Designing a nanobody against a DUF465 domain-containing protein

The target is a DUF465 domain-containing protein: MDTIEAKKNLEIYKRNLSRLEDYNHLFSGHIFKTECFREEKILRTRIENLENALAKEAKRNKSAAMR

The starting nanobody, numbered sequentially along its chain: EVQLVESGGGLVQPGGSLRLSCAASGRTFSDLNLAWYRQAPGKGRELVAGIYRGGDTFYADSVKGRFTISRDNAKNTLYLQMNSLRPEDTAVYYCAATDPRVGGGILPFIFGEFYWGQGTLVTVSS

In silico complex, binder last:
């Protein structure tokens, strides 16, 4: 995994999630809010997966460096 | 390509009303998601209201109940009826259009690229 690219994507996903939460909080309209909730769920899943992958990579690199 | 021209801005007292219009050329509005944005002095451009090509609308909570977005596809025109105007509504108002078929399924009103008008100034002051 390219750790630099992964951290950049994580930052983008978190920024986009925060922006969606603001729009969902500040706007009214059934279709609009439904689309916001759907995209928020997708981004949360991507963030969790990417954070887990980065944590595994960090543990592997730390073990290798101690050898 | 689409070109957008706003009109109807002006000076109005608090509690007054204005109706903004946005005329389009180059292609029909019927295929487009449409929106009004505004930009107050010293602030960023913010979404006010939108209307999907299918007719569904949404509003910032700060304008809901006071503003009504509508479209007339036969006239290629977008409208914003603004009632009960307040000093905080003072801004340059922009018409915006995006083609939902070129978007990647991500919210076009938030993340999409827009064709923009030049803006029309609305001033709400005593």
């Amino acid at each position: 995994m390219d750790t630099i690219e992964a951290k950049k994507n994580l930052e983008i996903y978190k920024r986009n999630l925060s922006r969606l939460e603001d729009y969902n909080h500040l706007f009214s309209g059934h279709i609009f809010k439904t689309e916001c909730f759907r995209e928020e769920k997708i981004l949360r899943t991507r963030i969790e997966n990417l954070e887990n992958a980065l944590a595994k990579e960090a543990k592997r690199n730390k073990s290798a460096a101690m050898r | 390509e689409v070109q957008l021209v706003e009109s109807g801005g002006g000076l109005v007292q608090p509690g007054g009303s204005l109706r903004l219009s946005c005329a389009a050329s180059g292609r029909t509005f019927s295929d487009l998601n449409l929106a009004w944005y505004r930009q107050a002095p010293g602030k960023g451009r913010e979404l006010v209201a939108g209307i999907y090509r299918g007719g569904d609308t949404f509003y910032a909570d700060s304008v809901k109940g006071r503003f009504t977005i509508s479209r007339d596809n036969a006239k290629n025109t977008l409208y914003l009826q603004m009632n009960s105007l307040r000093p905080e509504d003072t801004a340059v108002y922009y018409c915006a259009a995006t083609d939902p078929r070129v978007g990647g399924g991500i919210l076009p009103f938030i993340f999409g690229e827009f064709y923009w008008g030049q803006g029309t100034l609305v001033t709400v002051s005593s």

All structures and binding effects here are computed, not measured, and may be mistaken.

What does Ile110→Val do in the binder's CDR3 loop? It is predicted to weaken binding. Isoleucine rests against target Arg19, Tyr23 and Phe32, and its backbone hydrogen-bonds to Arg19. Valine keeps that packing and adds target Leu20 but loses the bond, perhaps because the smaller side chain lets the loop shift. The starting sequence remains the parent, the best design so far, on which the next is built.

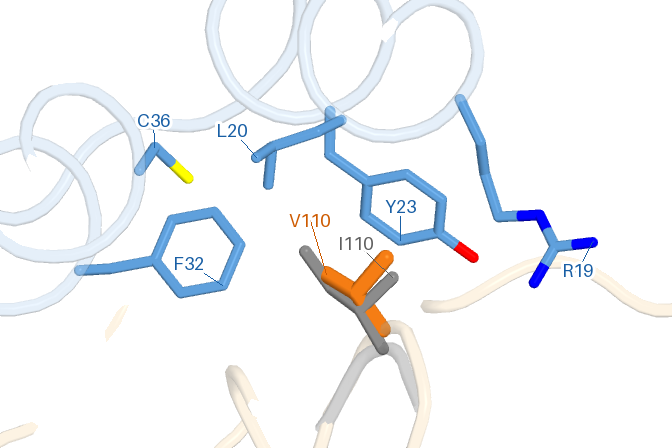
Ile110→Val, with the old side chain gray, the new one orange, and target residues including Arg19, Tyr23 and Phe32 blue. Dashes in these pictures mark polar contacts in a single prediction; a bond that most other predictions lack is treated as absent in the text.

How does Tyr52→Trp in CDR2 fare with Leu107→Tyr in CDR3? Predicted affinity is essentially unchanged, and the parent stays. Tryptophan keeps target Ile31 but gives up tyrosine's packing and hydrogen bond with Glu35. Tyr107 retains target Leu20, exchanges Glu35 and Cys36 for Asn16 and Glu39, and hydrogen-bonds to Glu39. Binder Ile106 gains target Phe32 and Glu35, while binder Ile110 leaves Phe32. The gains and losses may cancel.

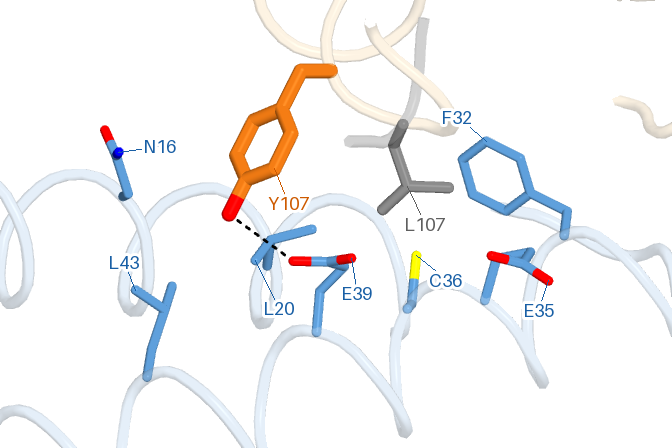
Leu107→Tyr among target Asn16, Leu20, Glu35, Cys36 and Glu39.

What follows from Arg53→Ser in CDR2? The replacement is computed to be strongly unfavorable. Arginine has no stable contact with the target, and the variant cannot be placed reliably, so contacts do not explain the result.

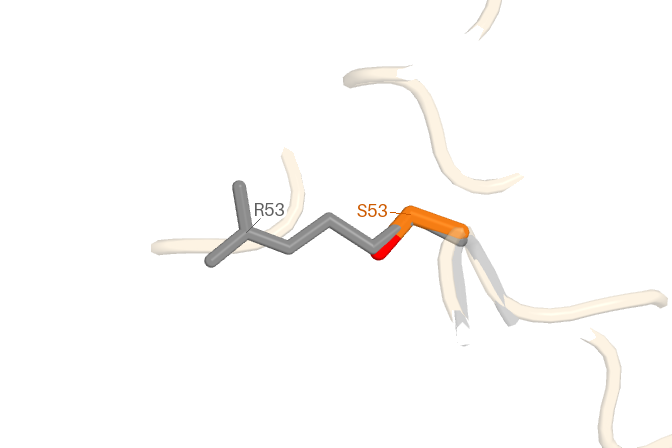
Arg53→Ser overlaid on the parent's pose, with no target residue near enough to draw.

What if Phe58→Met in CDR2 accompanies Ile106→Trp in CDR3? Predicted affinity is lower. Methionine, like phenylalanine, lies against target Phe27 and Phe32. Ile106 only grazes target Glu39, whereas tryptophan packs against Glu35. Binder Asp56 also gains a hydrogen bond to the target's Ile31 backbone, and binder Leu107 reaches target Phe32. These additions do not explain the decline, though methionine may suit the aromatic patch less well than a ring.

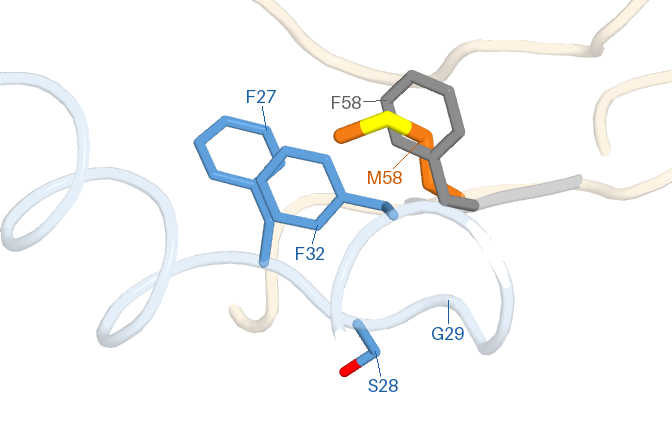
Phe58→Met beside target Phe27 and Phe32.

How about Tyr59→Phe in CDR2 with Phe109→Met in CDR3? The pair is expected to reduce affinity. In the parent, Tyr59 bonds backbone to backbone with target Ser28, and Phe109 just brushes target Phe32. That bond needs no tyrosine hydroxyl, and the variant's placement is uncertain, so the cause is unclear.

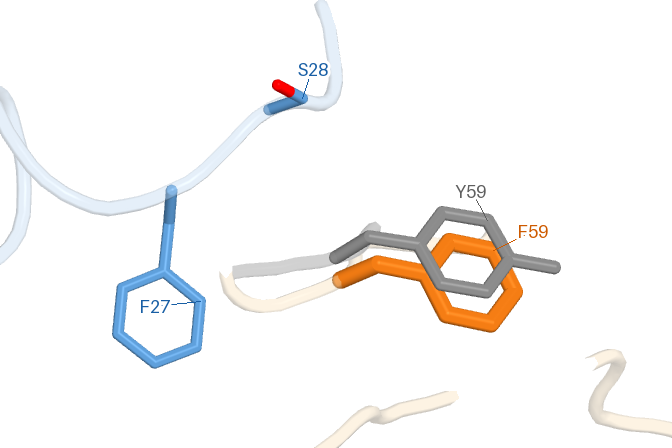
Tyr59→Phe near target Phe27 and Ser28.

What happens with Tyr52→Phe and Gly54→Asp, both in CDR2? They are predicted to diminish binding sharply, and no dependable complex emerges. Phenylalanine lacks the hydroxyl that presumably bonds to target Glu35. Gly54 has no steady target contact, but aspartate could strain the loop. Either replacement might be responsible.

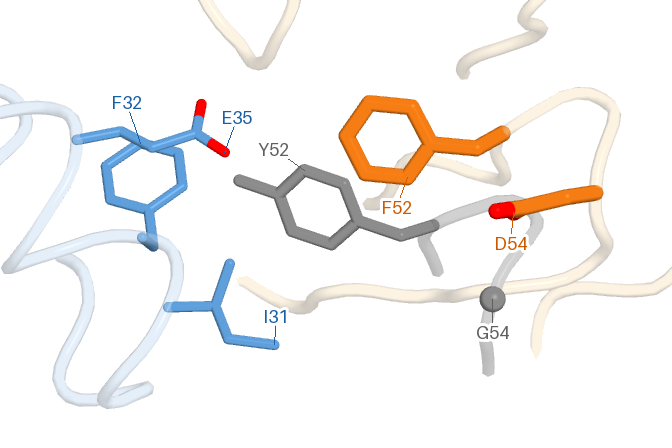
Tyr52→Phe and Gly54→Asp with target Ile31, Phe32 and Glu35.

And if Tyr52→Phe comes with Phe58→Leu? Predicted affinity is far lower, with the binding geometry unresolved. The hydroxyl is again missing, and leucine removes the ring that meets target Phe27 and Phe32. Both losses are plausible causes.

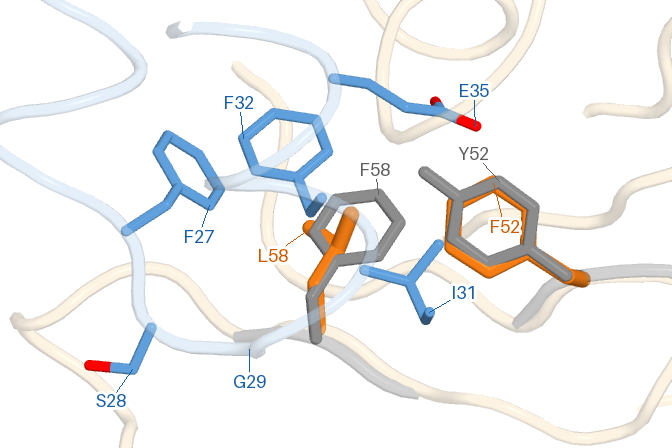
Phe58→Leu and Tyr52→Phe overlaid on the parent's pose, with target Phe27, Ile31, Phe32 and Glu35.

Where does combining Phe58→Met with Leu107→Tyr lead? This design is computed to be very unfavorable, and its contacts cannot be assigned. It alters both the ring against target Phe27 and Phe32 and the leucine against target Leu20, Glu35 and Cys36. Since Tyr107 is tolerated alongside Trp52, suspicion leans toward methionine.

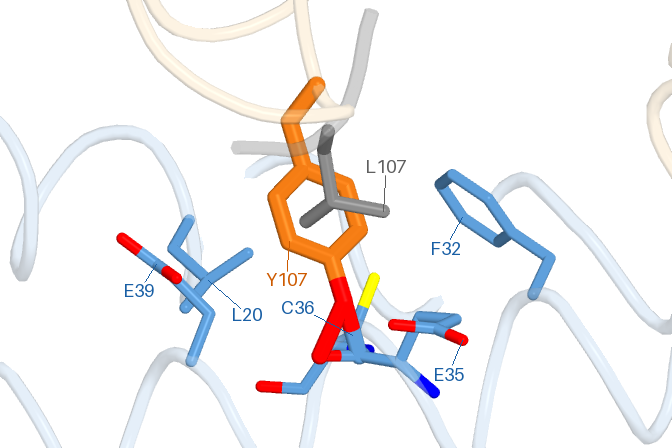
Leu107→Tyr with target Leu20, Phe32, Glu35, Cys36 and Glu39.

What of Tyr52→Trp with Leu107→Ile? Together they are predicted to weaken binding, and the model settles on no clear arrangement. Tryptophan may again forfeit the bond to target Glu35, while isoleucine has no hydroxyl to compensate at target Glu39.

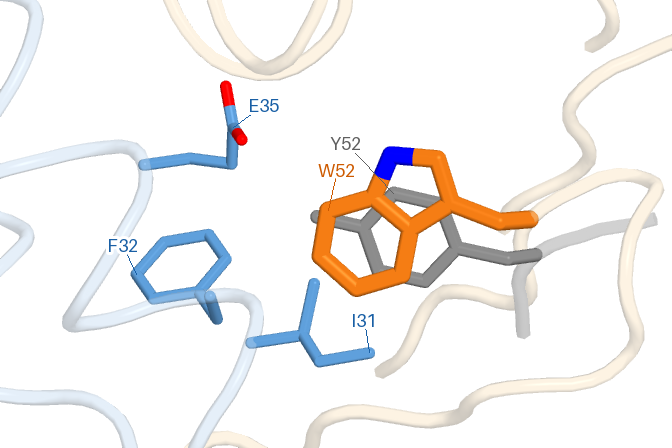
Tyr52→Trp beside target Ile31, Phe32 and Glu35.

How does CDR2 respond to Asp56→Trp and Phe58→Met? The design is expected to reduce affinity greatly and has no trustworthy bound structure. Asp56 sits against target Ile31, where tryptophan may be too bulky, and methionine again removes the ring facing target Phe27 and Phe32. Their effects cannot be separated.

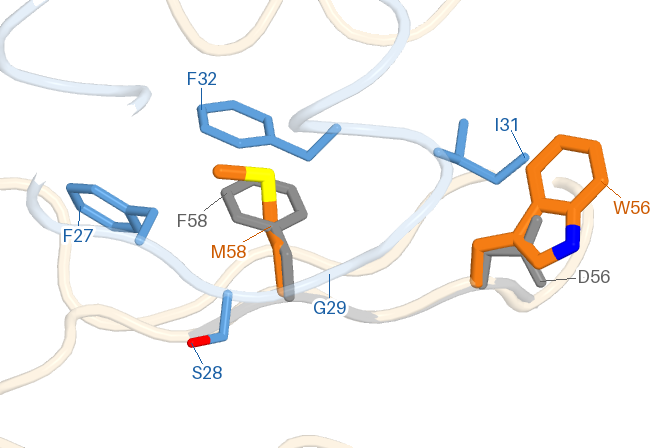
Phe58→Met and Asp56→Trp overlaid on the parent's pose, with target Phe27, Ile31 and Phe32.

What do Leu107→Lys and Ile110→Leu do in CDR3? Predicted affinity is lower, and the new contacts are uncertain. Despite the nearby target glutamates, lysine may fit poorly where leucine covers target Leu20 and Cys36. Different branching at binder position 110 could also disturb packing against target Arg19, Tyr23 and Phe32.

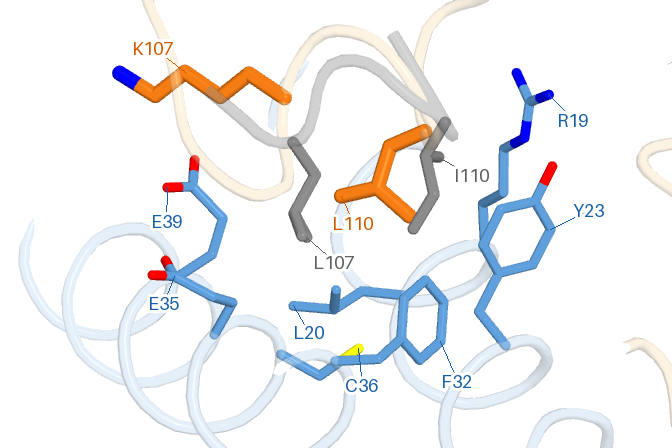
Ile110→Leu and Leu107→Lys among target Arg19, Leu20, Tyr23, Phe32 and Glu35.

What comes of Tyr59→Lys with Leu107→Tyr? This pair is predicted to strengthen binding. Lys59 keeps the backbone bond with target Ser28. Tyr107 again trades target Glu35 and Cys36 for Asn16 and Glu39, hydrogen-bonding to the latter. Binder Ile106 gains target Phe32 and Glu35, the binder's Ile110 backbone bonds to target Tyr23, and binder Phe111 leaves target Leu20. Tyr107 fares differently with different partners, so it cannot take sole credit. Both replacements enter the parent.

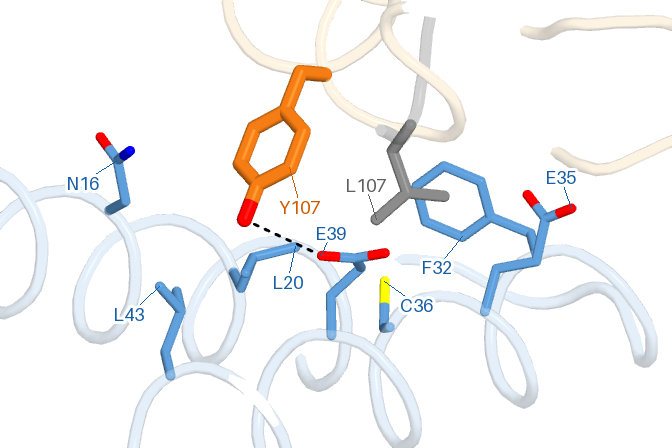
Leu107→Tyr surrounded by target Asn16, Leu20, Glu35 and Glu39.

What is the effect of Lys59→Tyr with Phe109→Leu? They are predicted to diminish binding severely, leaving no reliable model of the complex. Lys59 bonds to target Ser28 through its backbone, and Phe109 only skims target Tyr23 and Phe32. These contacts explain little, although the ring at 109 might support the shape of CDR3.

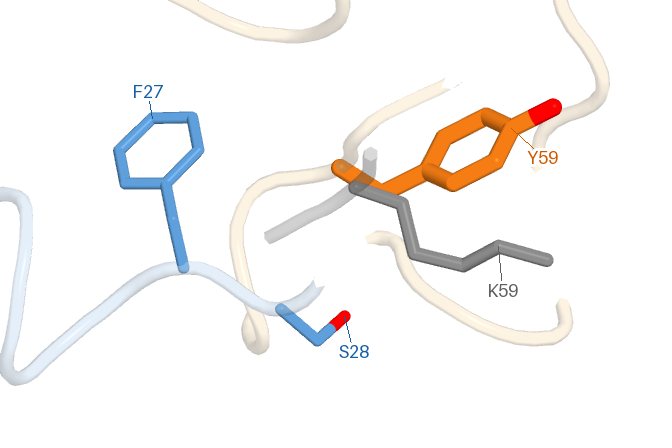
Lys59→Tyr near target Phe27 and Ser28.

How do Lys59→Gln and Tyr107→His compare with the parent? Predicted affinity is higher, and both are carried forward. Gln59 preserves the backbone bond with target Ser28. Histidine gives up target Asn16, Leu20 and Glu39 to nestle against Phe32, Glu35 and Cys36, hydrogen-bonding to the Phe32 backbone. Binder Phe111 regains target Leu20 as binder Ile110 loses it, and binder Ile106 leaves target Phe32 and Glu35. A compact polar ring may suit this helical surface, though glutamine could contribute too.

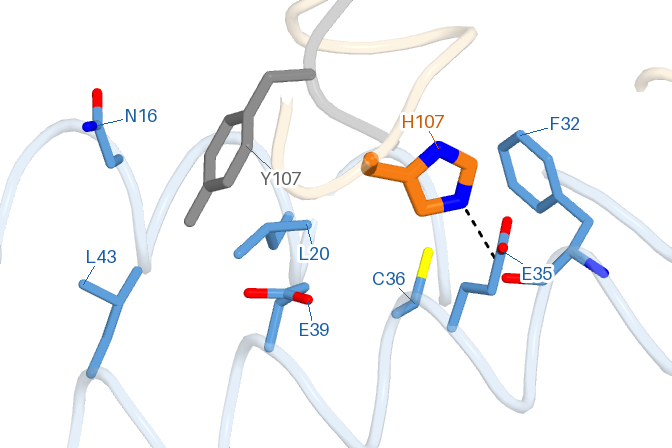
Tyr107→His among target Leu20, Phe32, Glu35, Cys36 and Glu39.

What about Phe58→Trp with Ile110→Trp? The combination is computed to be highly unfavorable and cannot be positioned with confidence. Phe58 already meets target Phe27 and Phe32, and Ile110 fits against target Arg19, Tyr23 and Phe32, so the larger rings may overcrowd either site.

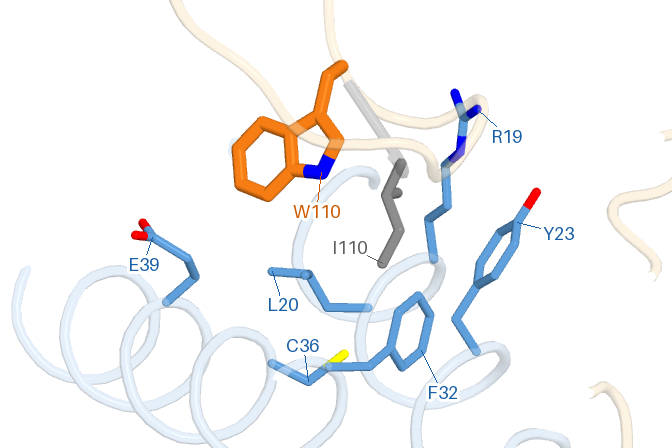
Ile110→Trp overlaid on the parent's pose, with target Arg19, Leu20, Tyr23 and Phe32.

How does a design with Tyr52→Asn and Gln59→Tyr turn out? Its predicted affinity is much lower, and its orientation is in doubt. Asparagine is probably too short to reproduce Tyr52's packing against target Ile31, Phe32 and Glu35 and its bond to Glu35. Tyrosine at 59 can make the same backbone bond with target Ser28 as glutamine, but may carry some other cost.

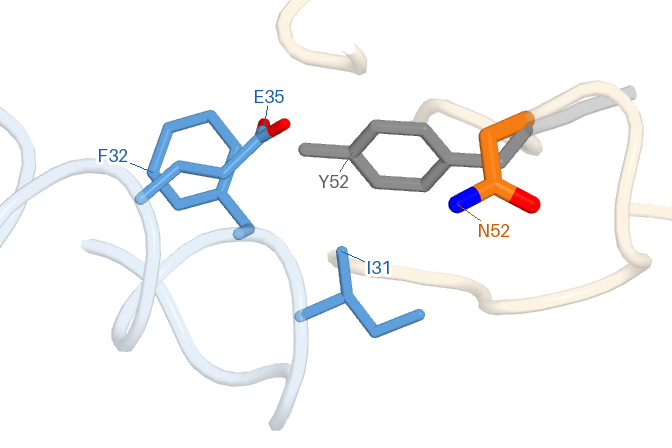
Tyr52→Asn overlaid on the parent's pose, with target Ile31, Phe32 and Glu35.

What does Ile106→His do on its own? It is expected to enhance affinity, and it is kept. Isoleucine merely brushes target Arg38 and Glu39, whereas histidine hydrogen-bonds to Glu39, suggesting that a donor suits this acidic spot. The binder's His107 backbone also bonds to Glu39, binder Phe111 packs against that glutamate, and binder Ile110 recovers target Leu20.

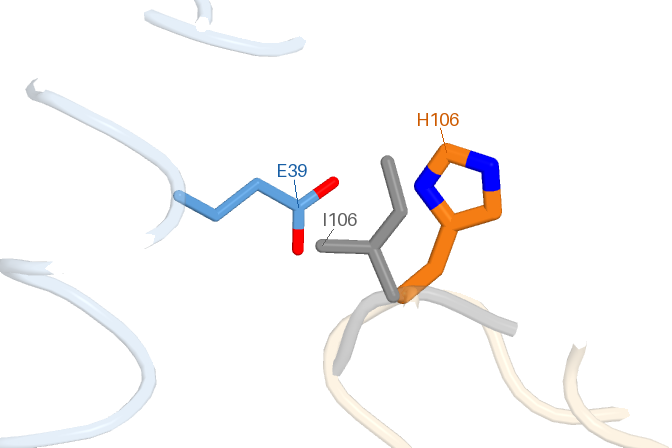
Ile106→His beside target Glu39.

The best design carries Tyr59→Gln, Ile106→His and Leu107→His, and its predicted affinity is far higher than at the start: EVQLVESGGGLVQPGGSLRLSCAASGRTFSDLNLAWYRQAPGKGRELVAGIYRGGDTFQADSVKGRFTISRDNAKNTLYLQMNSLRPEDTAVYYCAATDPRVGGGHHPFIFGEFYWGQGTLVTVSS

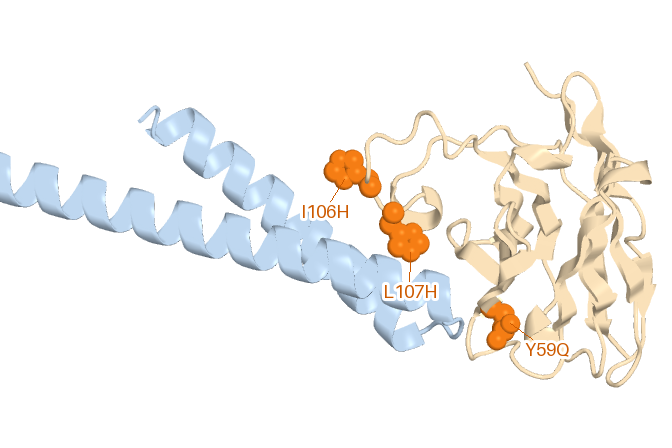
The final complex, with the target pale blue, the binder pale orange and side chains that differ from the start as orange spheres.

The predictions favor a binder that covers the target's hydrophobic patch of Tyr23, Phe27, Ile31 and Phe32 while offering hydrogen bonds to Glu35 and Glu39. In CDR2, that means tyrosine at 52 to pack and bond to target Glu35, and phenylalanine at 58 against the aromatic rings. Binder position 59, glutamine in the best design, holds target Ser28 through its backbone. The binder's framework residues Leu47, Ala60, Asp61 and Lys64, never varied here, cover target Tyr23 and the stretch from Leu26 to Ser28.

In CDR3, the predictions favor histidine at 106 to reach target Glu39, histidine at 107 to pack and bond to the target's Phe32 backbone, and isoleucine at 110 against target Arg19 and Tyr23, with binder Phe111 covering target Asn16 and Leu20. They argue against valine at 110 and against serine at 53, even though binder Arg53 has no steady contact. On the less direct evidence of paired replacements, they also discourage removing the hydroxyl at 52, replacing phenylalanine at 58 or 109, and placing tryptophan at 56 or 110.